# A minibinder at the helical face of a DUF1937 protein

The binder covered a surface formed by neighbouring helices and nearby loops on a DUF1937 domain-containing protein from Gammaproteobacteria. Hydrophobic side chains lay there among polar and charged ones. All structures and changes in binding described here came from computation, not experiment.

Target sequence, possibly one domain of the protein: MTLYFIACPYSDPDSNIVEMRFQESTKVAAELALKGIATYSQITMTHPINQYLAAEGKKVAWSSIDMEFLKRCDGLIVLTVPGWEKSGGVAAEIQFFKDKNLPVWTYDEFLLEI

Starting minibinder, 68 residues: SVVDRTAEVLGYSDEEREELAERLIEFAREYLGIDPDDPVTEEDLIEASYFFMLYESNGGSPDFLDFQ

Predicted starting complex, target first:
Amino acid sequence: MTLYFIACPYSDPDSNIVEMRFQESTKVAAELALKGIATYSQITMTHPINQYLAAEGKKVAWSSIDMEFLKRCDGLIVLTVPGWEKSGGVAAEIQFFKDKNLPVWTYDEFLLEI
Amino acid sequence: SVVDRTAEVLGYSDEEREELAERLIEFAREYLGIDPDDPVTEEDLIEASYFFMLYESNGGSPDFLDFQ
Repeated sequence: MTLYFIACPYSDPDSNIVEMRFQESTKVAAELALKGIATYSQITMTHPINQYLAAEGKKVAWSSIDMEFLKRCDGLIVLTVPGWEKSGGVAAEIQFFKDKNLPVWTYDEFLLEI
Repeated sequence: SVVDRTAEVLGYSDEEREELAERLIEFAREYLGIDPDDPVTEEDLIEASYFFMLYESNGGSPDFLDFQ
């Protein structure tokens, strides 16, 4: 079964923006799950873990963990929420999939393909 | 190439791009733990480029949460 990585910008000084990004990514993952499409929604997985750890005064560096998921995904779905063009993480993810000759879509493009 | 695409994504000047291939190979060896006796493969460079872009975007600290 094809597995897609859902990429979305996350970090922002405004915690309301972070929360909106989390909610949007989770909504997209839910919509695709209802269609029987396998995804890994990176922010949906990591945001609750970050909140749990922050309550204990702890942080996790995600880059190595994210790479294990990236390596196992067959394509990238990019959420074009405001500010996505400026996200270093999203840019790195797009380039990783392009370098491997794997598909990269915006969410709108992806919906046209299914 | 991986080097050319990496330079484009990072918005590197021609000067920075000239240095990038060597920097990326060095980064790959250090960050991925590639033995000096082993070649740095294309697959190694693809993975290294990902971490390198995060490293550059975070002022030299690719393990920060604010990359996302």

The binder met this surface with its first and third helices and its C-terminal end. Each trial mutated the baseline, the best design up to that point, and was compared with it.

## 1. Positions 57, 64 and 67

The binder received isoleucine in place of Ser57, methionine in place of Phe64 and tryptophan in place of Phe67. Ser57 had grazed target Gly88, Phe67 had grazed target Ser11, Gly88 and Gly89, and Phe64 had no steady contact. Predicted binding was essentially unchanged, and the starting design remained the baseline. Ile57 and Trp67 packed against the glycine patch, and Trp67 hydrogen-bonded to Ser11 through backbone, but these additions brought no net gain.

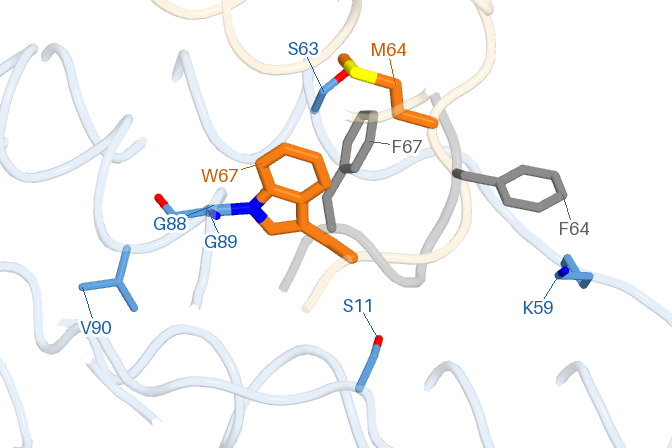
Tryptophan in place of Phe67 and methionine in place of Phe64 (old side chains gray, new orange), with target Ser11, Ser63, Gly88 and Gly89 (blue). Dashes in these pictures mark polar contacts in a single prediction; some don't hold up in repeat predictions, and the text doesn't count them.

## 2. Position 51

Glutamate went in place of binder Phe51, which had rested on target Ser63, Ser64 and Met67. The predicted effect was strongly negative, and no reliable complex emerged. The ring probably shielded Met67 from water, whereas a carboxylate would be costly to bury there.

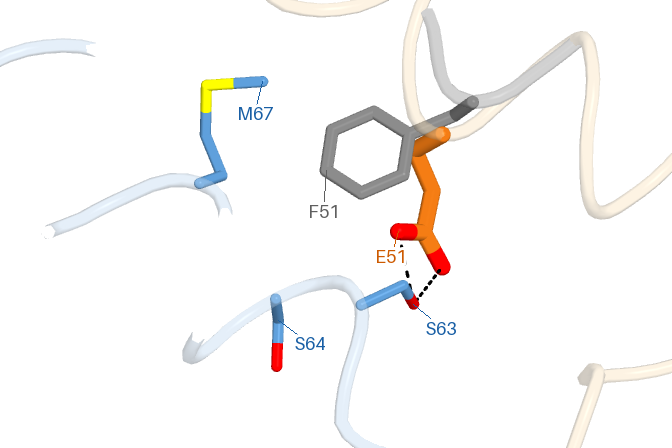
Glutamate in place of Phe51, with target Ser63, Ser64 and Met67.

## 3. Position 68

This trial put glutamate in place of the binder's terminal Gln68, which had packed on target Tyr10 and Trp62 and hydrogen-bonded to Thr46 and the Tyr10 backbone. The variant performed about as well in silico and was not adopted. Glu68 held no lasting contact, suggesting that the chain's tip had contributed little.

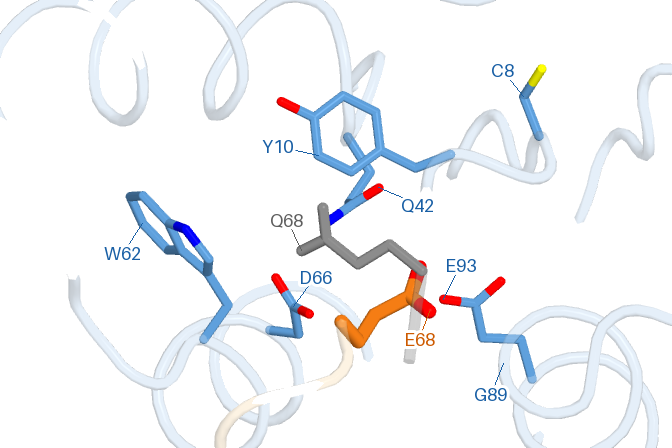
Glutamate in place of Gln68, with target Tyr10, Gln42 and Trp62.

## 4. Positions 50, 54 and 67

The binder took aspartate in place of Tyr50, valine in place of Leu54 and leucine in place of Phe67. Tyr50 had spanned target Met67, Leu70, Ala92, Glu93 and Phe96; Leu54 had touched Ala92, and Phe67 lay at the margin. By the model, the variant was far less likely to bind and could not be placed with confidence. Exchanging a broad ring for a short acid near Glu93 was a plausible cause, though it was not tested alone.

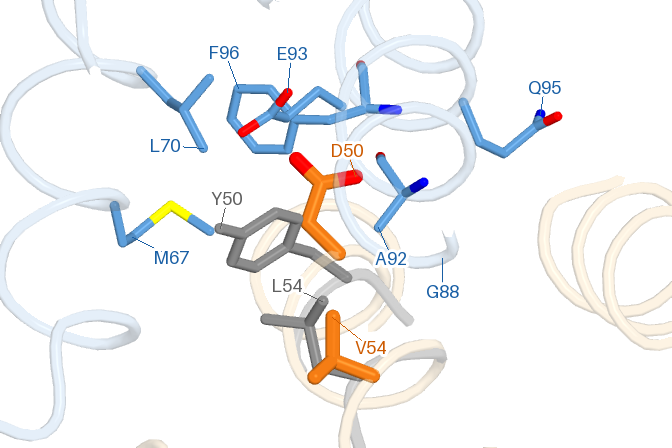
Aspartate in place of Tyr50 and valine in place of Leu54, laid onto the earlier pose, with target Met67, Leu70, Ala92, Glu93 and Phe96.

## 5. Position 53

Isoleucine was introduced in place of binder Met53, which had leaned on target Ala92 and Gln95. The mutation was predicted to improve binding, and the variant became the baseline. Ile53 kept both partners, while binder Leu65 gained a backbone hydrogen bond with target Trp62. A branched, less flexible side chain may have covered the same patch with less loss of freedom.

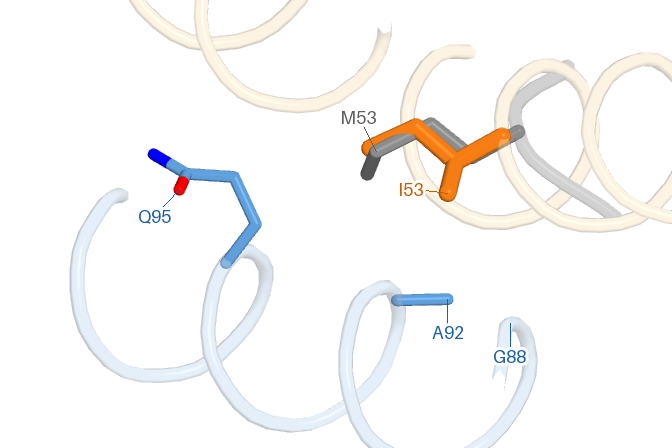
Isoleucine in place of Met53, with target Gly88, Ala92 and Gln95.

## 6. Positions 47, 50 and 65

The mutations were serine in place of Glu47, phenylalanine in place of Tyr50 and isoleucine in place of Leu65. Glu47 had packed on target Met67 and formed a salt bridge with Lys71. Tyr50 had occupied its broad patch, and Leu65 had met target Ala61 and Trp62. The variant underperformed in silico. Phe50 kept the tyrosine's partners, but Ser47 and Ile65 made only glancing contacts, and binder Asp66 lost a salt bridge to target Lys59. The lost charge pairs may have accounted for the decline.

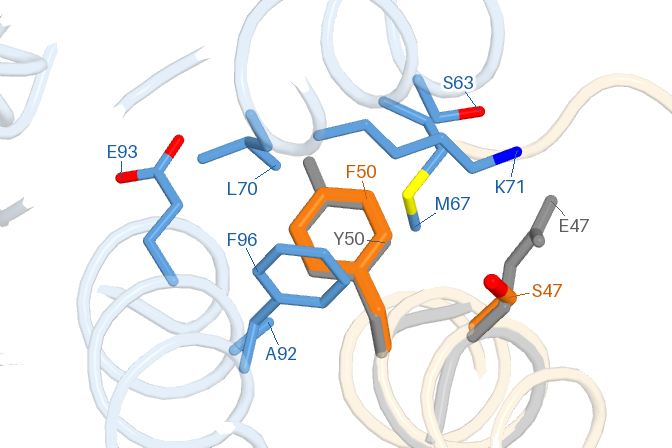
Phenylalanine in place of Tyr50 and serine in place of Glu47, with target Met67, Leu70, Lys71 and Phe96.

## 7. Positions 9, 42 and 43

Threonine went in place of Val9, and aspartate in place of both Glu42 and Glu43. Val9 had packed on target Gln95, while neither glutamate had a steady partner. The predicted effect was positive, and all three mutations entered the baseline. Thr9 packed on target Ala91 and hydrogen-bonded to Gln95, as threonine's methyl and hydroxyl groups allow. Binder Thr6 and Ser49 also bonded to Gln95, and Arg5 reached target Lys98. This polar network offered a likely explanation, although the aspartates, still without contacts, could have helped indirectly.

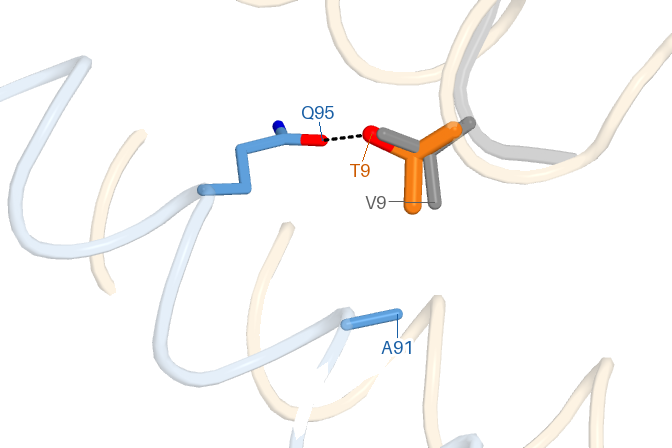
Threonine in place of Val9, with target Ala91 and Gln95.

## 8. Position 57

Alanine stood in place of binder Ser57, which had only skimmed target Gly88. The predicted effect was neutral, so the serine stayed. Ala57 made the same faint contact, implying that the hydroxyl had done little.

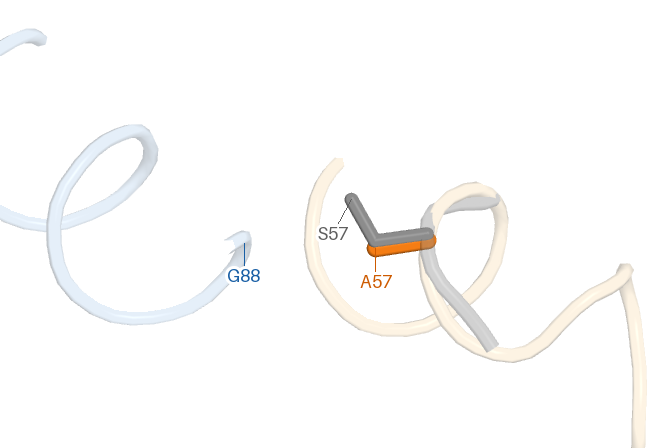
Alanine in place of Ser57, with target Gly88.

## 9. Position 46

Leucine went in place of binder Ile46, which had nestled against target Phe96, Asp99 and Lys100. The mutation was predicted to impair binding severely. Leu46 touched the same residues, but binder Ser49 lost its bond to target Gln95, and Arg5 traded packing on target Lys98 for Asp99. Different branching may have disturbed the fit nearby, though the contacts did not explain so large a decline.

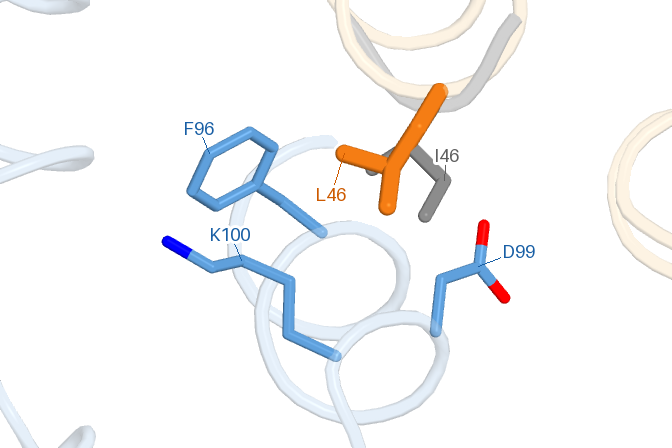
Leucine in place of Ile46, with target Phe96, Asp99 and Lys100.

## 10. Position 65

This trial placed alanine in place of binder Leu65, by then only loosely associated with target Ala61, Trp62 and Ser63. The model found binding about as likely as before, and the baseline stood. Ala65 packed on Ala61, so a large side chain seemed unnecessary here.

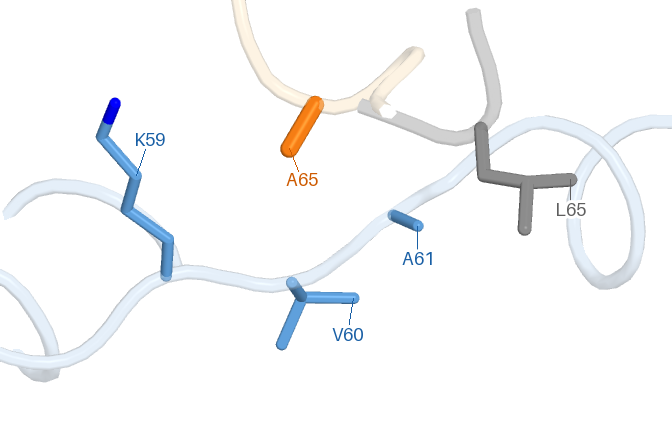
Alanine in place of Leu65, with the old binder laid onto the new pose beside target Lys59, Val60 and Ala61.

## 11. Positions 2, 53 and 67

The binder received isoleucine in place of Val2, glutamate in place of Ile53 and leucine in place of Phe67. Ile53 had packed on target Ala92 and Gln95, whereas Val2 had merely brushed Gln95 and Asp99, and Phe67 had brushed Gly89. The variant underperformed badly in silico and yielded no trustworthy pose. A charge forced against Ala92 was the likeliest problem, but the other mutations could not be excluded.

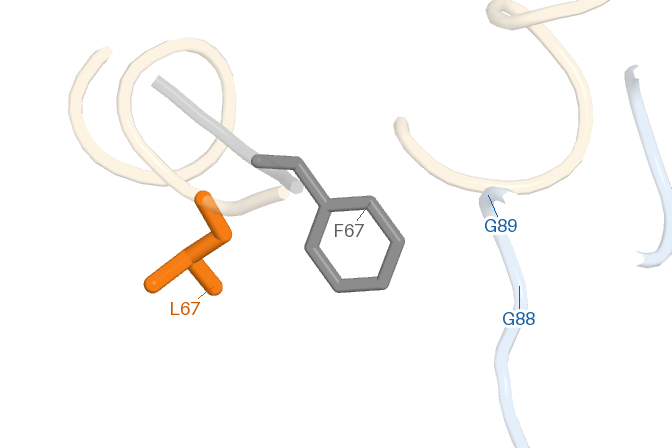
Leucine in place of Phe67, with target Gly88 and Gly89.

## 12. Positions 46, 50 and 65

Alanine went in place of Ile46, phenylalanine in place of Tyr50 and aspartate in place of Leu65. Ile46 had sat against target Phe96, Asp99 and Lys100, Tyr50 against Met67, Leu70, Ala92 and Glu93, and Leu65 loosely near Trp62. Together the mutations were predicted to impair binding. Phe50 preserved its contacts, but Ala46 scarcely reached its partners and Asp65 just grazed target Lys59. Lost packing at position 46 perhaps outweighed new contacts elsewhere, including a salt bridge from binder Asp43 to target Lys100.

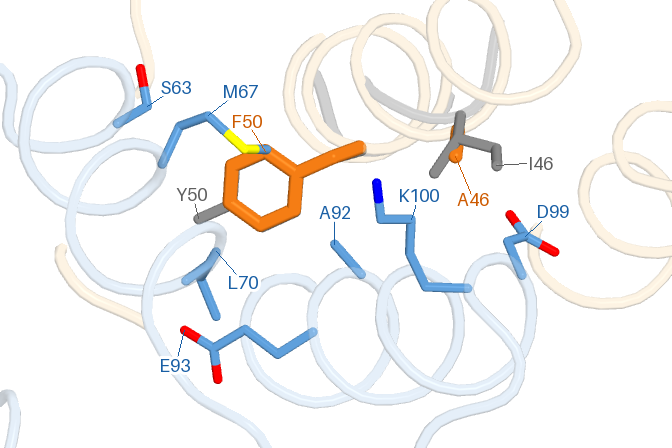
Phenylalanine in place of Tyr50 and alanine in place of Ile46, with target Met67, Leu70, Asp99 and Lys100.

## 13. Position 50

Phenylalanine in place of binder Tyr50 was then tried alone, at the ring covering target Met67, Leu70, Ala92 and Glu93. Predicted binding hardly moved, and the tyrosine was retained. Phe50 kept all these partners, so the hydroxyl appeared dispensable. The declines in trials 6 and 12 therefore probably arose from the accompanying mutations.

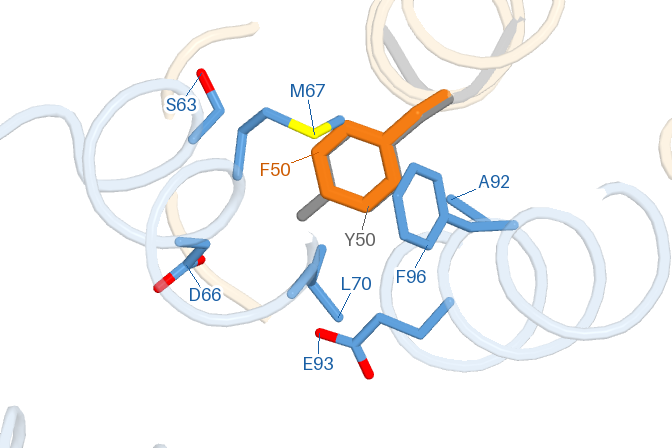
Phenylalanine in place of Tyr50, with target Met67, Leu70, Ala92 and Glu93.

## 14. Positions 53, 64 and 66

The binder took lysine in place of Ile53, arginine in place of Phe64 and threonine in place of Asp66. Ile53 had covered target Ala92 and Gln95; Phe64 had lightly touched Ser63, and Asp66 had skirted Lys59 and Ala61. The predicted effect was sharply negative. Lys53 kept its partners and hydrogen-bonded to Gln95, but binder Ser49 lost its own bond there, Thr9 left target Ala91 and Tyr50 left target Glu93. With the other new residues remaining peripheral, the lysine may have been what unsettled these contacts.

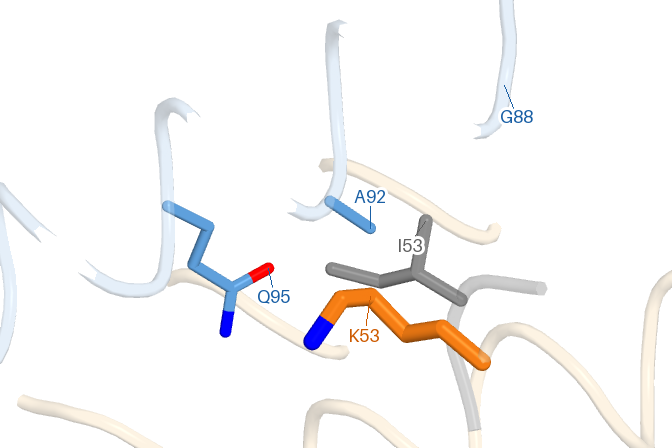
Lysine in place of Ile53, with target Gly88, Ala92 and Gln95.

## 15. Positions 49, 50 and 51

Glutamine went in place of Ser49, and histidine in place of both Tyr50 and Phe51. The serine had bonded to target Gln95, and the rings had flanked target Met67. The model judged binding much less likely and found no convincing arrangement. Smaller, more polar rings probably suited the hydrophobic patch poorly, and glutamine may have crowded Gln95.

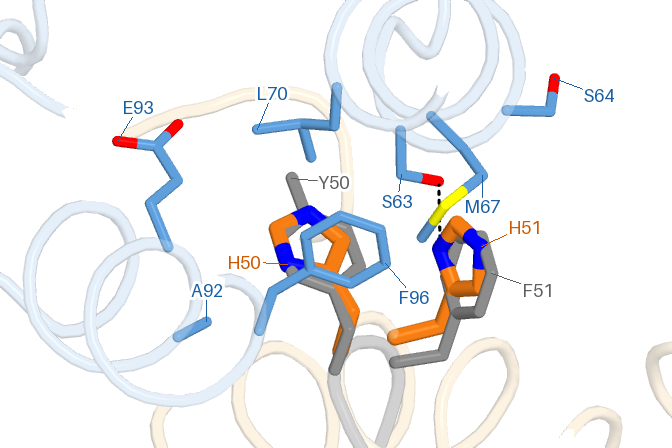
Histidine in place of Tyr50 and Phe51, with target Ser63, Met67, Leu70 and Ala92.

## 16. Positions 6, 9 and 57

This trial combined leucine in place of Thr6, histidine in place of Thr9 and asparagine in place of Ser57. Both threonines had hydrogen-bonded to target Gln95, Thr9 had also packed on Ala91, and Ser57 had grazed Gly88. The variant underperformed the baseline in silico. All three new residues made only faint contacts, and both hydrogen bonds vanished, consistent with a preference for small hydroxyl side chains around Gln95.

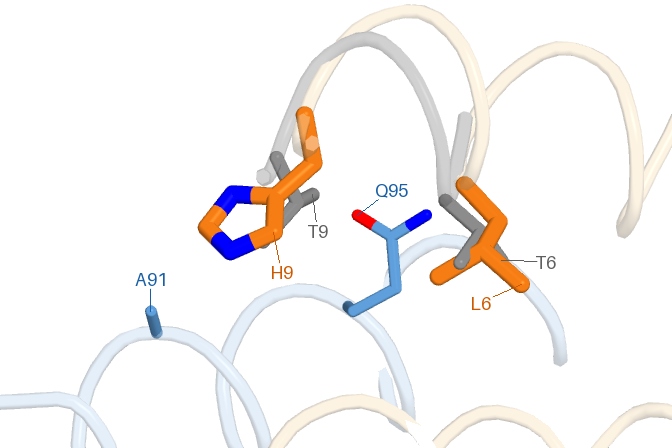
Histidine in place of Thr9 and leucine in place of Thr6, with target Ala91 and Gln95.

## 17. Position 54

Lysine was put in place of binder Leu54, which had rested on target Ala92. The predicted effect was negligible, and the leucine stayed. Lys54 still packed on Ala92 and added a hydrogen bond to target Ser63, as did the backbone of binder Leu65. Lysine's hydrocarbon stem presumably substituted for leucine while its charged tip reached polar surroundings.

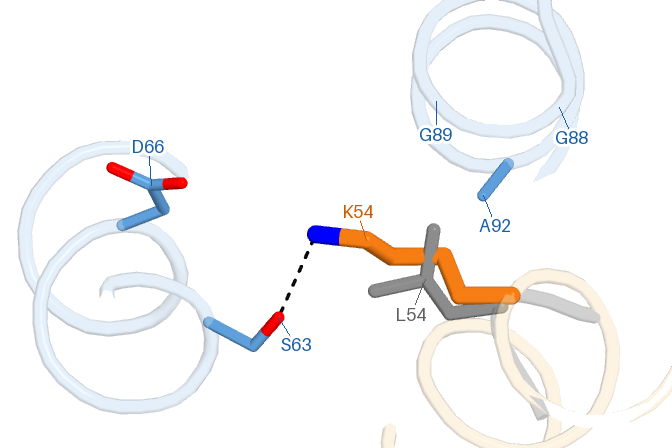
Lysine in place of Leu54, with target Ser63, Asp66 and Ala92.

## 18. Positions 47, 51 and 54

The binder received tyrosine in place of Glu47, serine in place of Phe51 and phenylalanine in place of Leu54. Glu47 had paired with target Lys71 and, like Phe51, packed on Met67; Leu54 had met Ala92. The mutations were predicted to impair binding greatly. The binder shifted, with Tyr47 lying across target Ser63, Met67, Leu70 and Phe96 while Ser51 and Phe54 made little or no contact. Binder Arg5 and Thr6 lost their hold on target Gln95. Relocating the aromatic bulk apparently pulled the interface out of register.

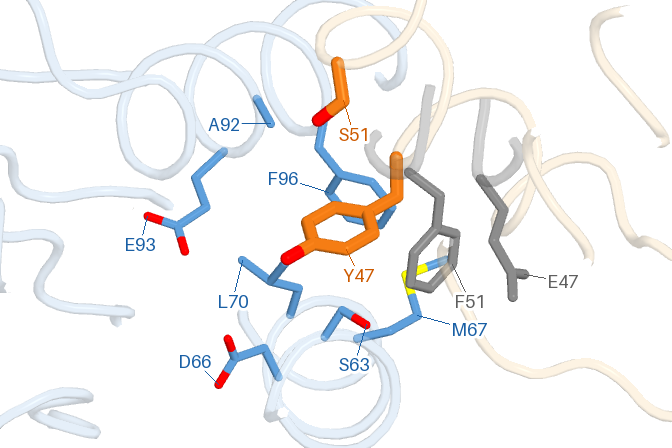
Tyrosine in place of Glu47 and serine in place of Phe51, with target Ser63, Met67, Leu70 and Phe96.

## 19. Position 47

Phenylalanine went in place of binder Glu47, the neighbour of target Met67 and salt-bridge partner of Lys71. By the model, the variant was far less likely to bind, and no dependable pose was found. Serine, tyrosine and phenylalanine had each removed this charge pair, but the steeper declines with rings suggested that bulk was also unwelcome.

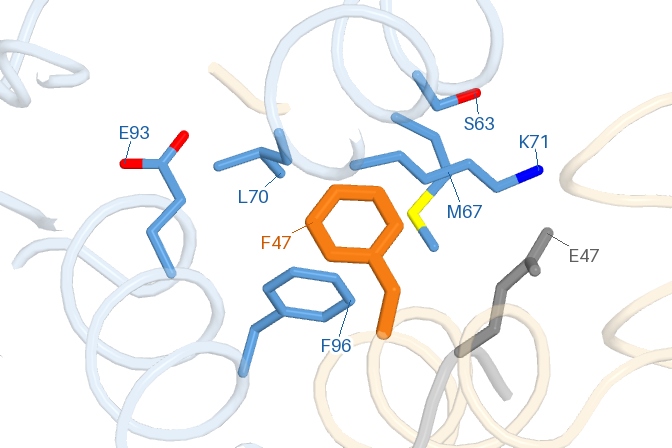
Phenylalanine in place of Glu47, with target Met67, Leu70 and Lys71.

## The resulting design

The best design was the baseline set in trial 7, carrying Thr9, Asp42, Asp43 and Ile53. It far outperformed the starting design in silico, and its interface was predicted with confidence.

Final sequence: SVVDRTAETLGYSDEEREELAERLIEFAREYLGIDPDDPVTDDDLIEASYFFILYESNGGSPDFLDFQ

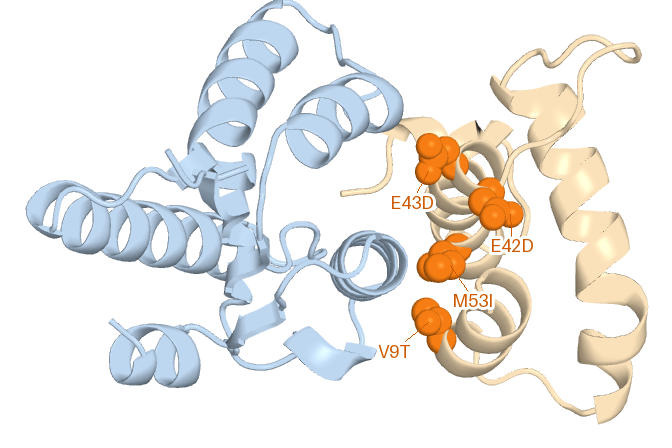
The final complex, with the target pale blue, the binder pale orange and side chains that differ from the start as orange spheres.

## What the target asked of a binder

The predictions favored a hydrophobic core on the binder's third helix: tyrosine or phenylalanine at 50 over target Met67, Leu70 and Ala92, Phe51 beside Met67, Ile53 against Ala92 and Gln95, and Ile46 against Phe96. Shape mattered at 46, where even leucine fared poorly.

Around this core, they favored binder Glu47 paired with target Lys71, Arg5 paired with target Asp99, and the small hydroxyl side chains of Thr6, Thr9 and Ser49 converging on target Gln95. Position 54 accepted leucine or lysine, while position 57 and the C-terminal end tolerated several changes without predicted gain.

The predictions argued against an acid at 51 and an aromatic ring at 47. Less directly, because other mutations accompanied them, they also disfavored charge at 50 or 53, histidines in the aromatic pair and larger side chains at 6, 9 and 49.